Substitutions in a minibinder against a Streptobacillus moniliformis protein

Target, a conserved phage C-terminal domain-containing protein: MDNKEIIQKIIDYLNEKTNKIFRAKTKATIGFINARLKDKYTLEDFYLVIDTKVEDWKNDRVMNKYLRPSTLFNPTNFENYLNEGLEKRKIEKEVEEIRKEFKKEGWEEW

Starting minibinder, 86 residues: MDDESVTFEFRRTYNADDPEAERRAKREFLEEVLDELSDGLEDVYRERRARSRNGGVRPLKLESVTMSQSDEGDGRKTLDVRVEFR

A model of the two together, with the target as the first chain:
């Protein structure tokens, strides 16, 4: 997949999740994303960072304005937010396994 | 650091006079258990991450889920839930 195409996908995803209009051609935005791609982060890593912070900040009157490329994709923040997202996924998987065990025990109509 | 198992235990006594009410109470209790497990697991991972020298945290694996119910003898029942991770 071409880097230009990847950048467009990331920004389209961010815009969709935040209802904002960021431009994929903004030089600073391209710079942040290309640097993370050079660091070997993947498109899926970007999606996880976006999902994680959208969940935290979309409905927060103060923090919503930080749902932007310069905050989400700078190197220190990106790494921290990705780790938050990965931890949440581990917990979700473990809780889902337990819900499956509860269903085996018939705790609801199946 | 010792990677011993992690155990969570929950108990709820509920009114079992009416089958529909009993079913609702059990569902509500088990949903609360799942919410508390989510919070508890988050705390365990946070604590282990803070103690790790290299930042790596071994994934916990679900080892067992044990549910037992006992009759209180007065129209109430008690549901015990034990969840163990390795």
């Amino acid at each position: 997949m071409d880097n230009k195409e990847i950048i467009q996908k990331i920004i389209d995803y961010l815009n969709e999740k935040t209802n904002k209009i960021f431009r994929a051609k903004t030089k600073a935005t391209i710079g942040f994303i290309n640097a993370r791609l050079k660091d070997k982060y993947t498109l899926e890593d970007f999606y996880l960072v976006i999902d994680t912070k959208v969940e935290d900040w979309k409905n927060d009157r103060v923090m919503n304005k930080y749902l932007r490329p310069s905050t989400l994709f700078n190197p220190t923040n990106f790494e921290n937010y990705l780790n938050e997202g990965l931890e949440k996924r581990k917990i979700e998987k473990e809780v889902e396994e337990i819900r499956k065990e509860f269903k085996k025990e018939g705790w609801e109509e199946w | 650091m010792d990677d011993e198992s992690v155990t969570f235990e929950f108990r709820r006594t509920y009114n079992a006079d009416d089958p529909e009410a009993e079913r609702r109470a059990k569902r509500e209790f088990l949903e609360e258990v799942l919410d508390e497990l989510s919070d508890g697991l988050e705390d365990v991972y946070r604590e282990r991450r803070a103690r790790s020298r290299n930042g790596g945290v071994r994934p916990l694996k679900l080892e067992s889920v044990t549910m037992s119910q006992s009759d209180e003898g007065d129209g109430r029942k008690t549901l015990d839930v034990r969840v163990e991770f390795r």

The site ran along a target helix and into the following loop. Target residues I91, V95, I98, F102 and W107 formed a hydrophobic strip, bordered by charged residues such as E87, K90, E94 and R99. The binder faced it with its first helix and its second and third strands. All structures and effects on binding described here were computed, and none was tested experimentally. Each step was made from, and compared with, the parent sequence, meaning the best design up to that point.

Step 1. The L34Q/L60K variant looked like a far worse binder than the parent sequence in the models. Binder L34, on the helix, had sat among target V95, I98, R99 and F102, whereas loop residue L60 had only grazed target E94. The variant could not be placed reliably. Burying a polar amide at position 34 was the likelier cause, although neither substitution was tested alone.

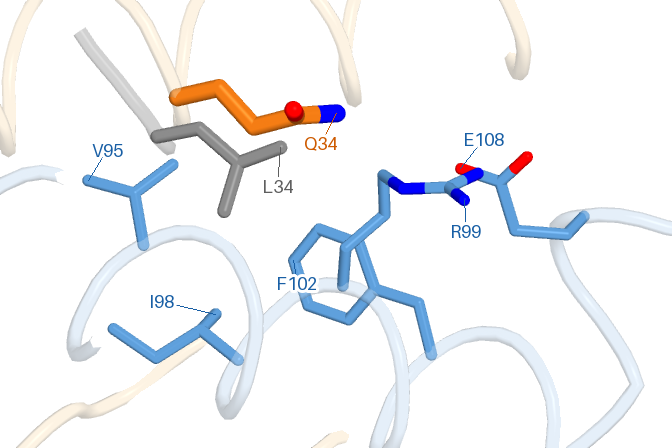
Binder substitution L34Q beside target V95, I98, R99 and F102, with the old side chain gray, the new one orange and target residues blue. Each close-up shows one of several predicted models, with close polar atoms joined by dashes; a bond that most other predictions lack is treated as absent in the text.

Step 2. The Y45M/V83I/F85H variant was predicted to bind about as well as the parent sequence, which was retained. On the binder helix, M45 kept tyrosine's contact with target E87 but lost I91. On the third strand, I83 still met target I98, while H85 gave up I98 and hydrogen-bonded to target E94. The binder shifted, and its gains and losses may have cancelled.

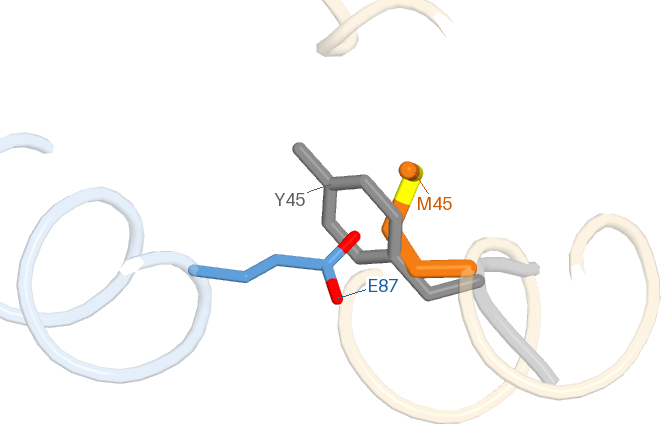
Binder substitution Y45M near target E87, with the old binder laid onto the new pose.

Step 3. E31V/L34Y/R49Y was predicted to be unfavorable for binding. The binder helix lost its salt bridges from E31 to target R99 and from R49 to target E87, which neutral side chains could not replace. Binder Y34 still touched target V95, R99 and F102 but missed I98. Lost charge pairing, a poorly fitting ring or both could have been responsible.

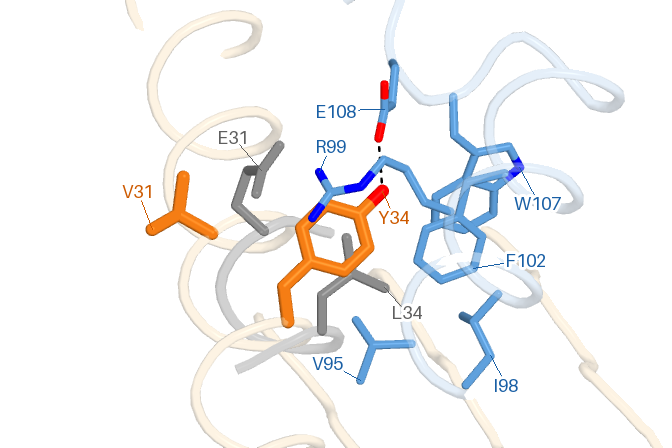
Binder substitutions L34Y and E31V with target V95, I98, R99, F102 and W107.

Step 4. The computed outcome of V65P/M67Y for engagement of the target was a loss. On the binder's second strand, V65 had contacted target I98, E101 and F102, but proline reached only E101. Binder Y67 added a hydrogen bond to target E105 and contact with W107. Proline lacks a backbone amide hydrogen and suits strands poorly, which may have outweighed those gains.

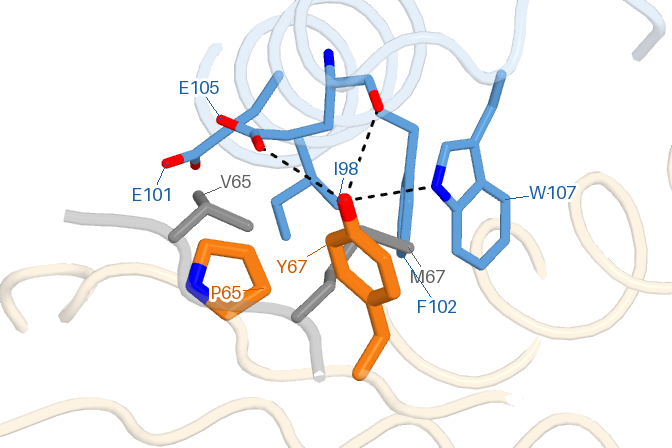
Binder substitutions M67Y and V65P with target I98, E101, F102, E105 and W107.

Step 5. With R27E/Y45Q swapped in, the design ended up a weaker predicted binder. On its helix, R27 had rested against target W107, and Y45 against target E87 and I91. E27 made no lasting contact and Q45 only brushed E87. New contacts elsewhere with target W107 and W110 apparently did not compensate.

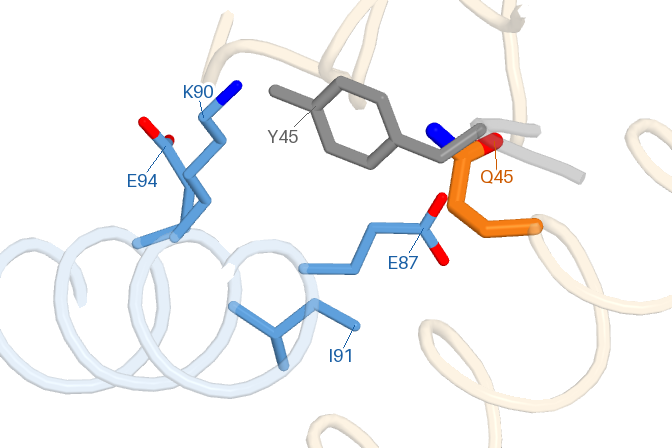
Binder substitution Y45Q with target E87, K90, I91 and E94.

Step 6. The L30D/R49K variant showed greatly reduced predicted binding. On the binder helix, L30 had lain against target F102 and W107, and R49 had paired with target E87. No dependable arrangement emerged for the variant. Lysine preserved the positive charge, so the cost of burying aspartate against aromatic rings seemed the more plausible explanation.

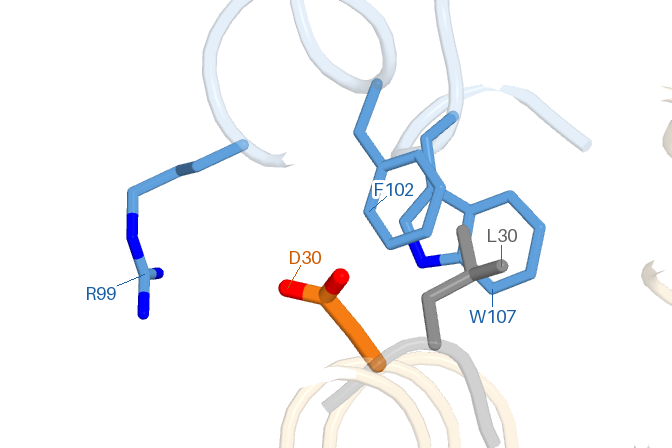
Binder substitution L30D with target R99, F102 and W107.

Step 7. The R23Q/L30K/L34V variant, as modeled, looked like a worse binder than the parent sequence. Along the binder helix, Q23 lost contact with target E108, K30 left target F102 and W107 for W110, and the shorter V34 reached only target R99. This retreat from the hydrophobic strip probably contributed to the loss.

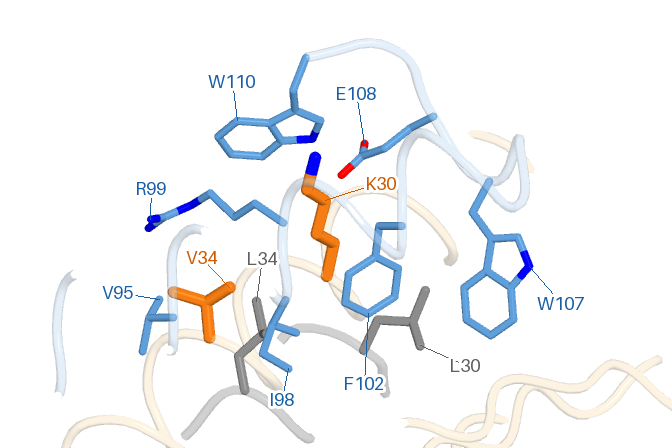
Binder substitutions L34V and L30K with target V95, I98, R99, F102, W107 and W110.

Step 8. The E9N/L30A variant was predicted to bind the target better, and it became the parent sequence. Binder position 9, on the first strand, had no stable target contact before or after. A30 kept target F102 and W107 and added E108, while binder R27 gained a backbone-to-backbone hydrogen bond with W107 and binder F29 settled against that residue. A small nonpolar side chain may have let the target loop approach, though a contribution from E9N could not be excluded.

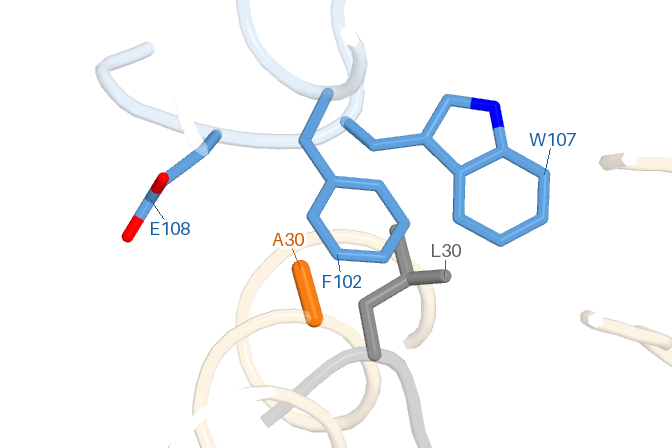
Binder substitution L30A with target F102, W107 and E108.

Step 9. A30P/E31D/M67R was computed to be strongly unfavorable for binding. Binder P30 retained only target W107, and R67 abandoned target E101 and F102 while hydrogen-bonding to the E105 backbone. Binder D31 preserved the salt bridge to target R99. The binder shifted and lost its backbone hydrogen bond to target W107. Proline may have distorted the helix, and arginine may have been too polar to cover F102.

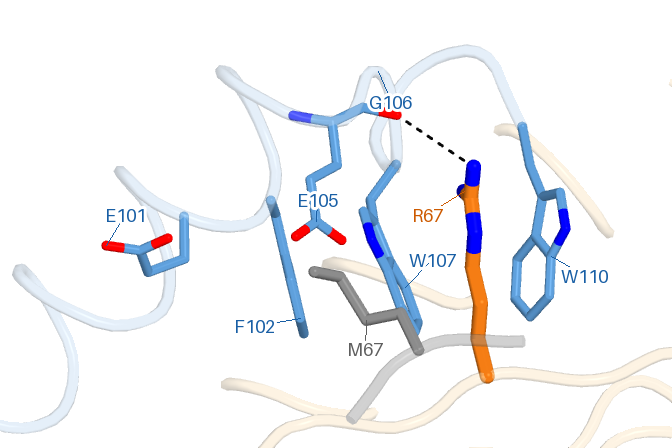
Binder substitution M67R with target E101, F102, E105, W107 and W110.

Step 10. The predicted outcome of R23Q/K26F/S38L for target engagement was a loss. On the binder helix, Q23 skimmed target G106 and E109, and F26 met target W107 as lysine had. L38 pressed against target E92 and V95, where serine had only grazed I91 and V95. Binder P59 lost target K90, but the contacts offered no clear explanation.

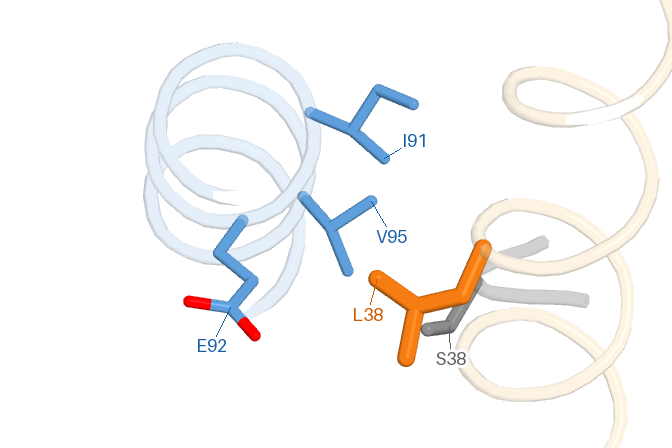
Binder substitution S38L with target I91, E92 and V95.

Step 11. Swapping in R49K/V57T left predicted binding much like that of the parent sequence, which was kept. Binder K49 maintained the salt bridge to target E87, and loop position 57 traded a glancing contact with target E87 for one with K90. Either positive side chain seemed adequate at position 49 in this setting.

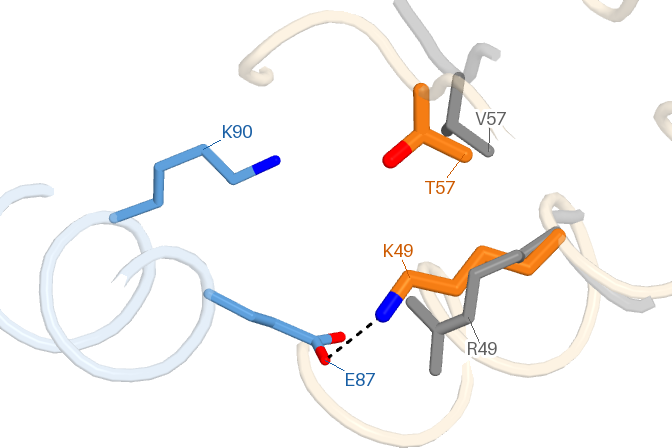
Binder substitutions R49K and V57T near target E87 and K90, with the old binder laid onto the new pose.

Step 12. The E31D/E42R/M67L variant showed essentially unchanged predicted binding and was not carried forward. On the binder helix, D31 lost the salt bridge to target R99, and R42 touched target I91 as glutamate had. Binder L67 lost target E101 but still covered F102, E105 and W107, suggesting that another aliphatic side chain could stand in for methionine.

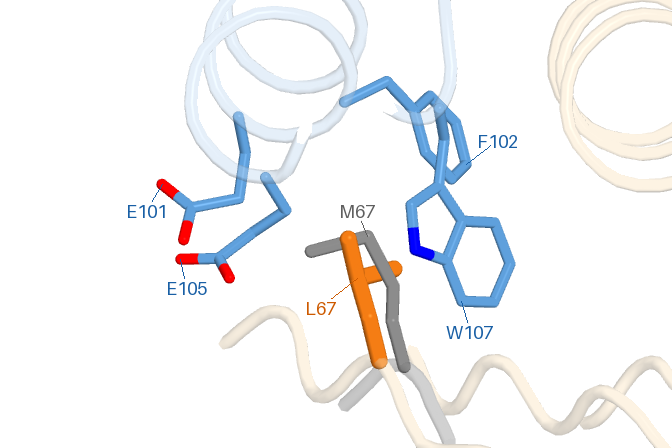
Binder substitution M67L with target E101, F102, E105 and W107.

Step 13. The S38Y/K61D variant looked like a better binder in the models and became the parent sequence. Binder Y38 lay across target I91, E92 and V95, a surface serine had scarcely reached. On the second strand, D61 formed a salt bridge with target K90, despite sitting near the like-charged E94 that lysine had brushed. Either substitution could have helped. Leucine at 38 had been part of a losing variant, so added bulk was no guarantee.

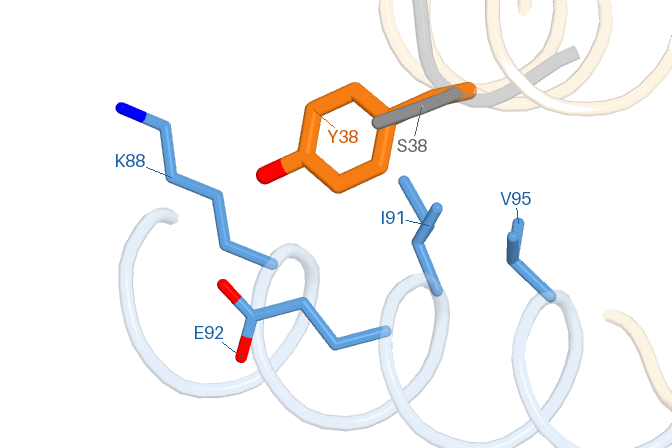
Binder substitution S38Y with target K88, I91, E92 and V95.

Step 14. The E31L/E42F variant was expected to bind about equally well, so the parent sequence stayed. Binder position 31 remained in marginal contact with target E108. Binder F42 spread over target E84, K88 and I91, where glutamate had hardly touched the latter two. Extra contact at this end of the site brought no evident benefit.

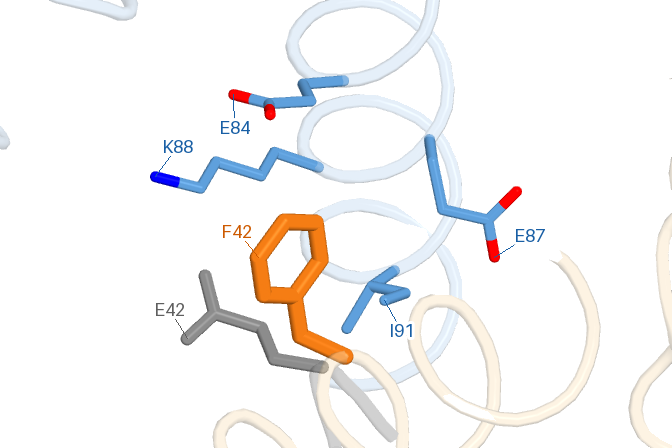
Binder substitution E42F with target E84, E87, K88 and I91.

Step 15. L41F/R49K was predicted to be highly unfavorable for binding. On the binder helix, F41 contacted target I91 as leucine had, while the salt bridge from position 49 moved from target E87 to E84. Because R49K had been tolerated in step 11, crowding by the larger ring was a reasonable suspicion, but the contacts did not explain so large a drop.

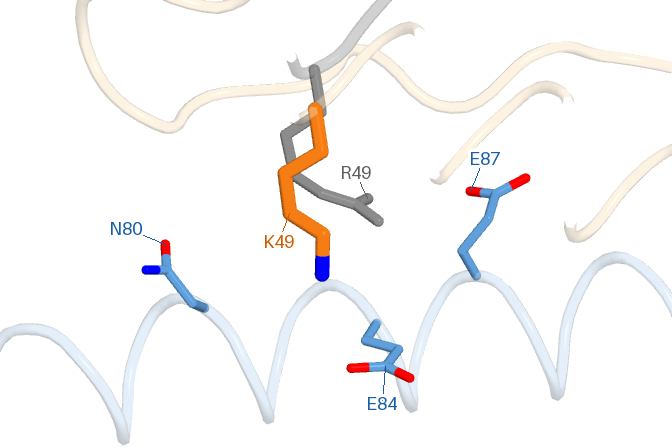
Binder substitution R49K with target N80, E84 and E87.

Step 16. The computed outcome of V65L/M67I/S68N for engagement of the target was an improvement, and these second-strand substitutions were kept. Binder L65 held target I98 and added E101. I67 released target E101 but retained F102, E105 and W107, and N68 lost serine's faint contact with W107. The reshaped aliphatic pair may have fitted the target helix more closely, although no substitution was isolated.

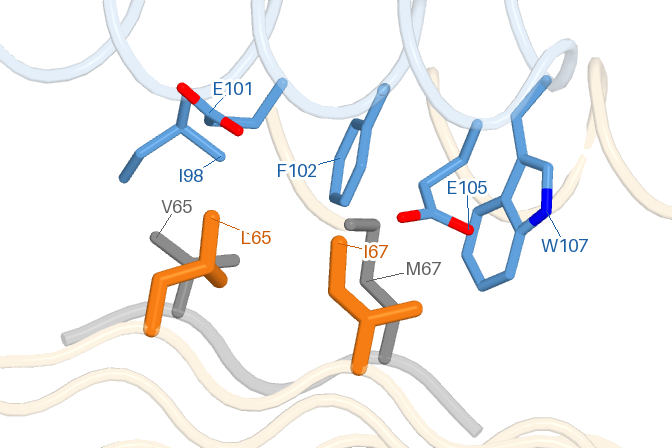
Binder substitutions M67I and V65L with target I98, E101, F102, E105 and W107.

The best design carried E9N, L30A, S38Y, K61D, V65L, M67I and S68N. It was predicted to bind far better than the starting design, with a confidently modeled interface.

Final sequence: MDDESVTFNFRRTYNADDPEAERRAKREFAEEVLDELYDGLEDVYRERRARSRNGGVRPLDLESLTINQSDEGDGRKTLDVRVEFR

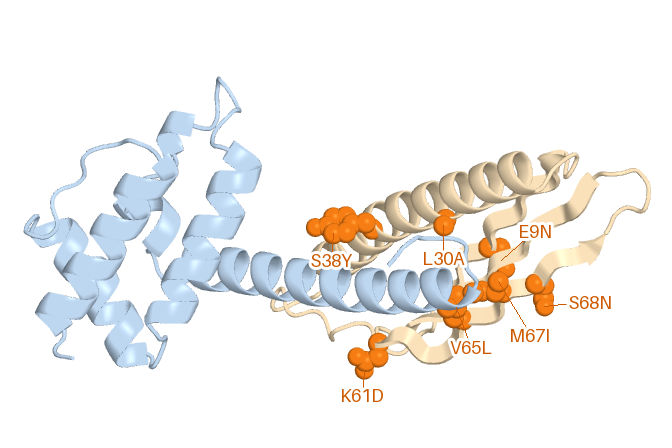
The whole final complex, with the target pale blue, the binder pale orange and side chains that differ from the start as orange spheres.

The predictions favored a binder that covered the target's hydrophobic strip with well-fitting nonpolar side chains. On the binder helix, this meant a small alanine at 30 against target F102 and W107, leucine at 34 among V95, I98 and F102, leucine at 41 against I91, and tyrosines at 38 and 45 around I91. On the second strand, aliphatic residues at 65 and 67 covered the target from I98 to W107. At the rim, the favored design paired a positive residue at 49 with target E87 and aspartate at 61 with target K90. Binder positions 31 and 42 appeared more permissive, and the salt bridge to target R99 was dispensable.

The predictions disfavored variants with charge at binder position 30, proline at 30 or 65, glutamine, valine or tyrosine at 34, phenylalanine at 41, glutamine at 45, and arginine or tyrosine at 67. Because substitutions always came in groups, each preference remained an inference. Overall, the models favored preserving the fit of the hydrophobic center over simply adding contacts.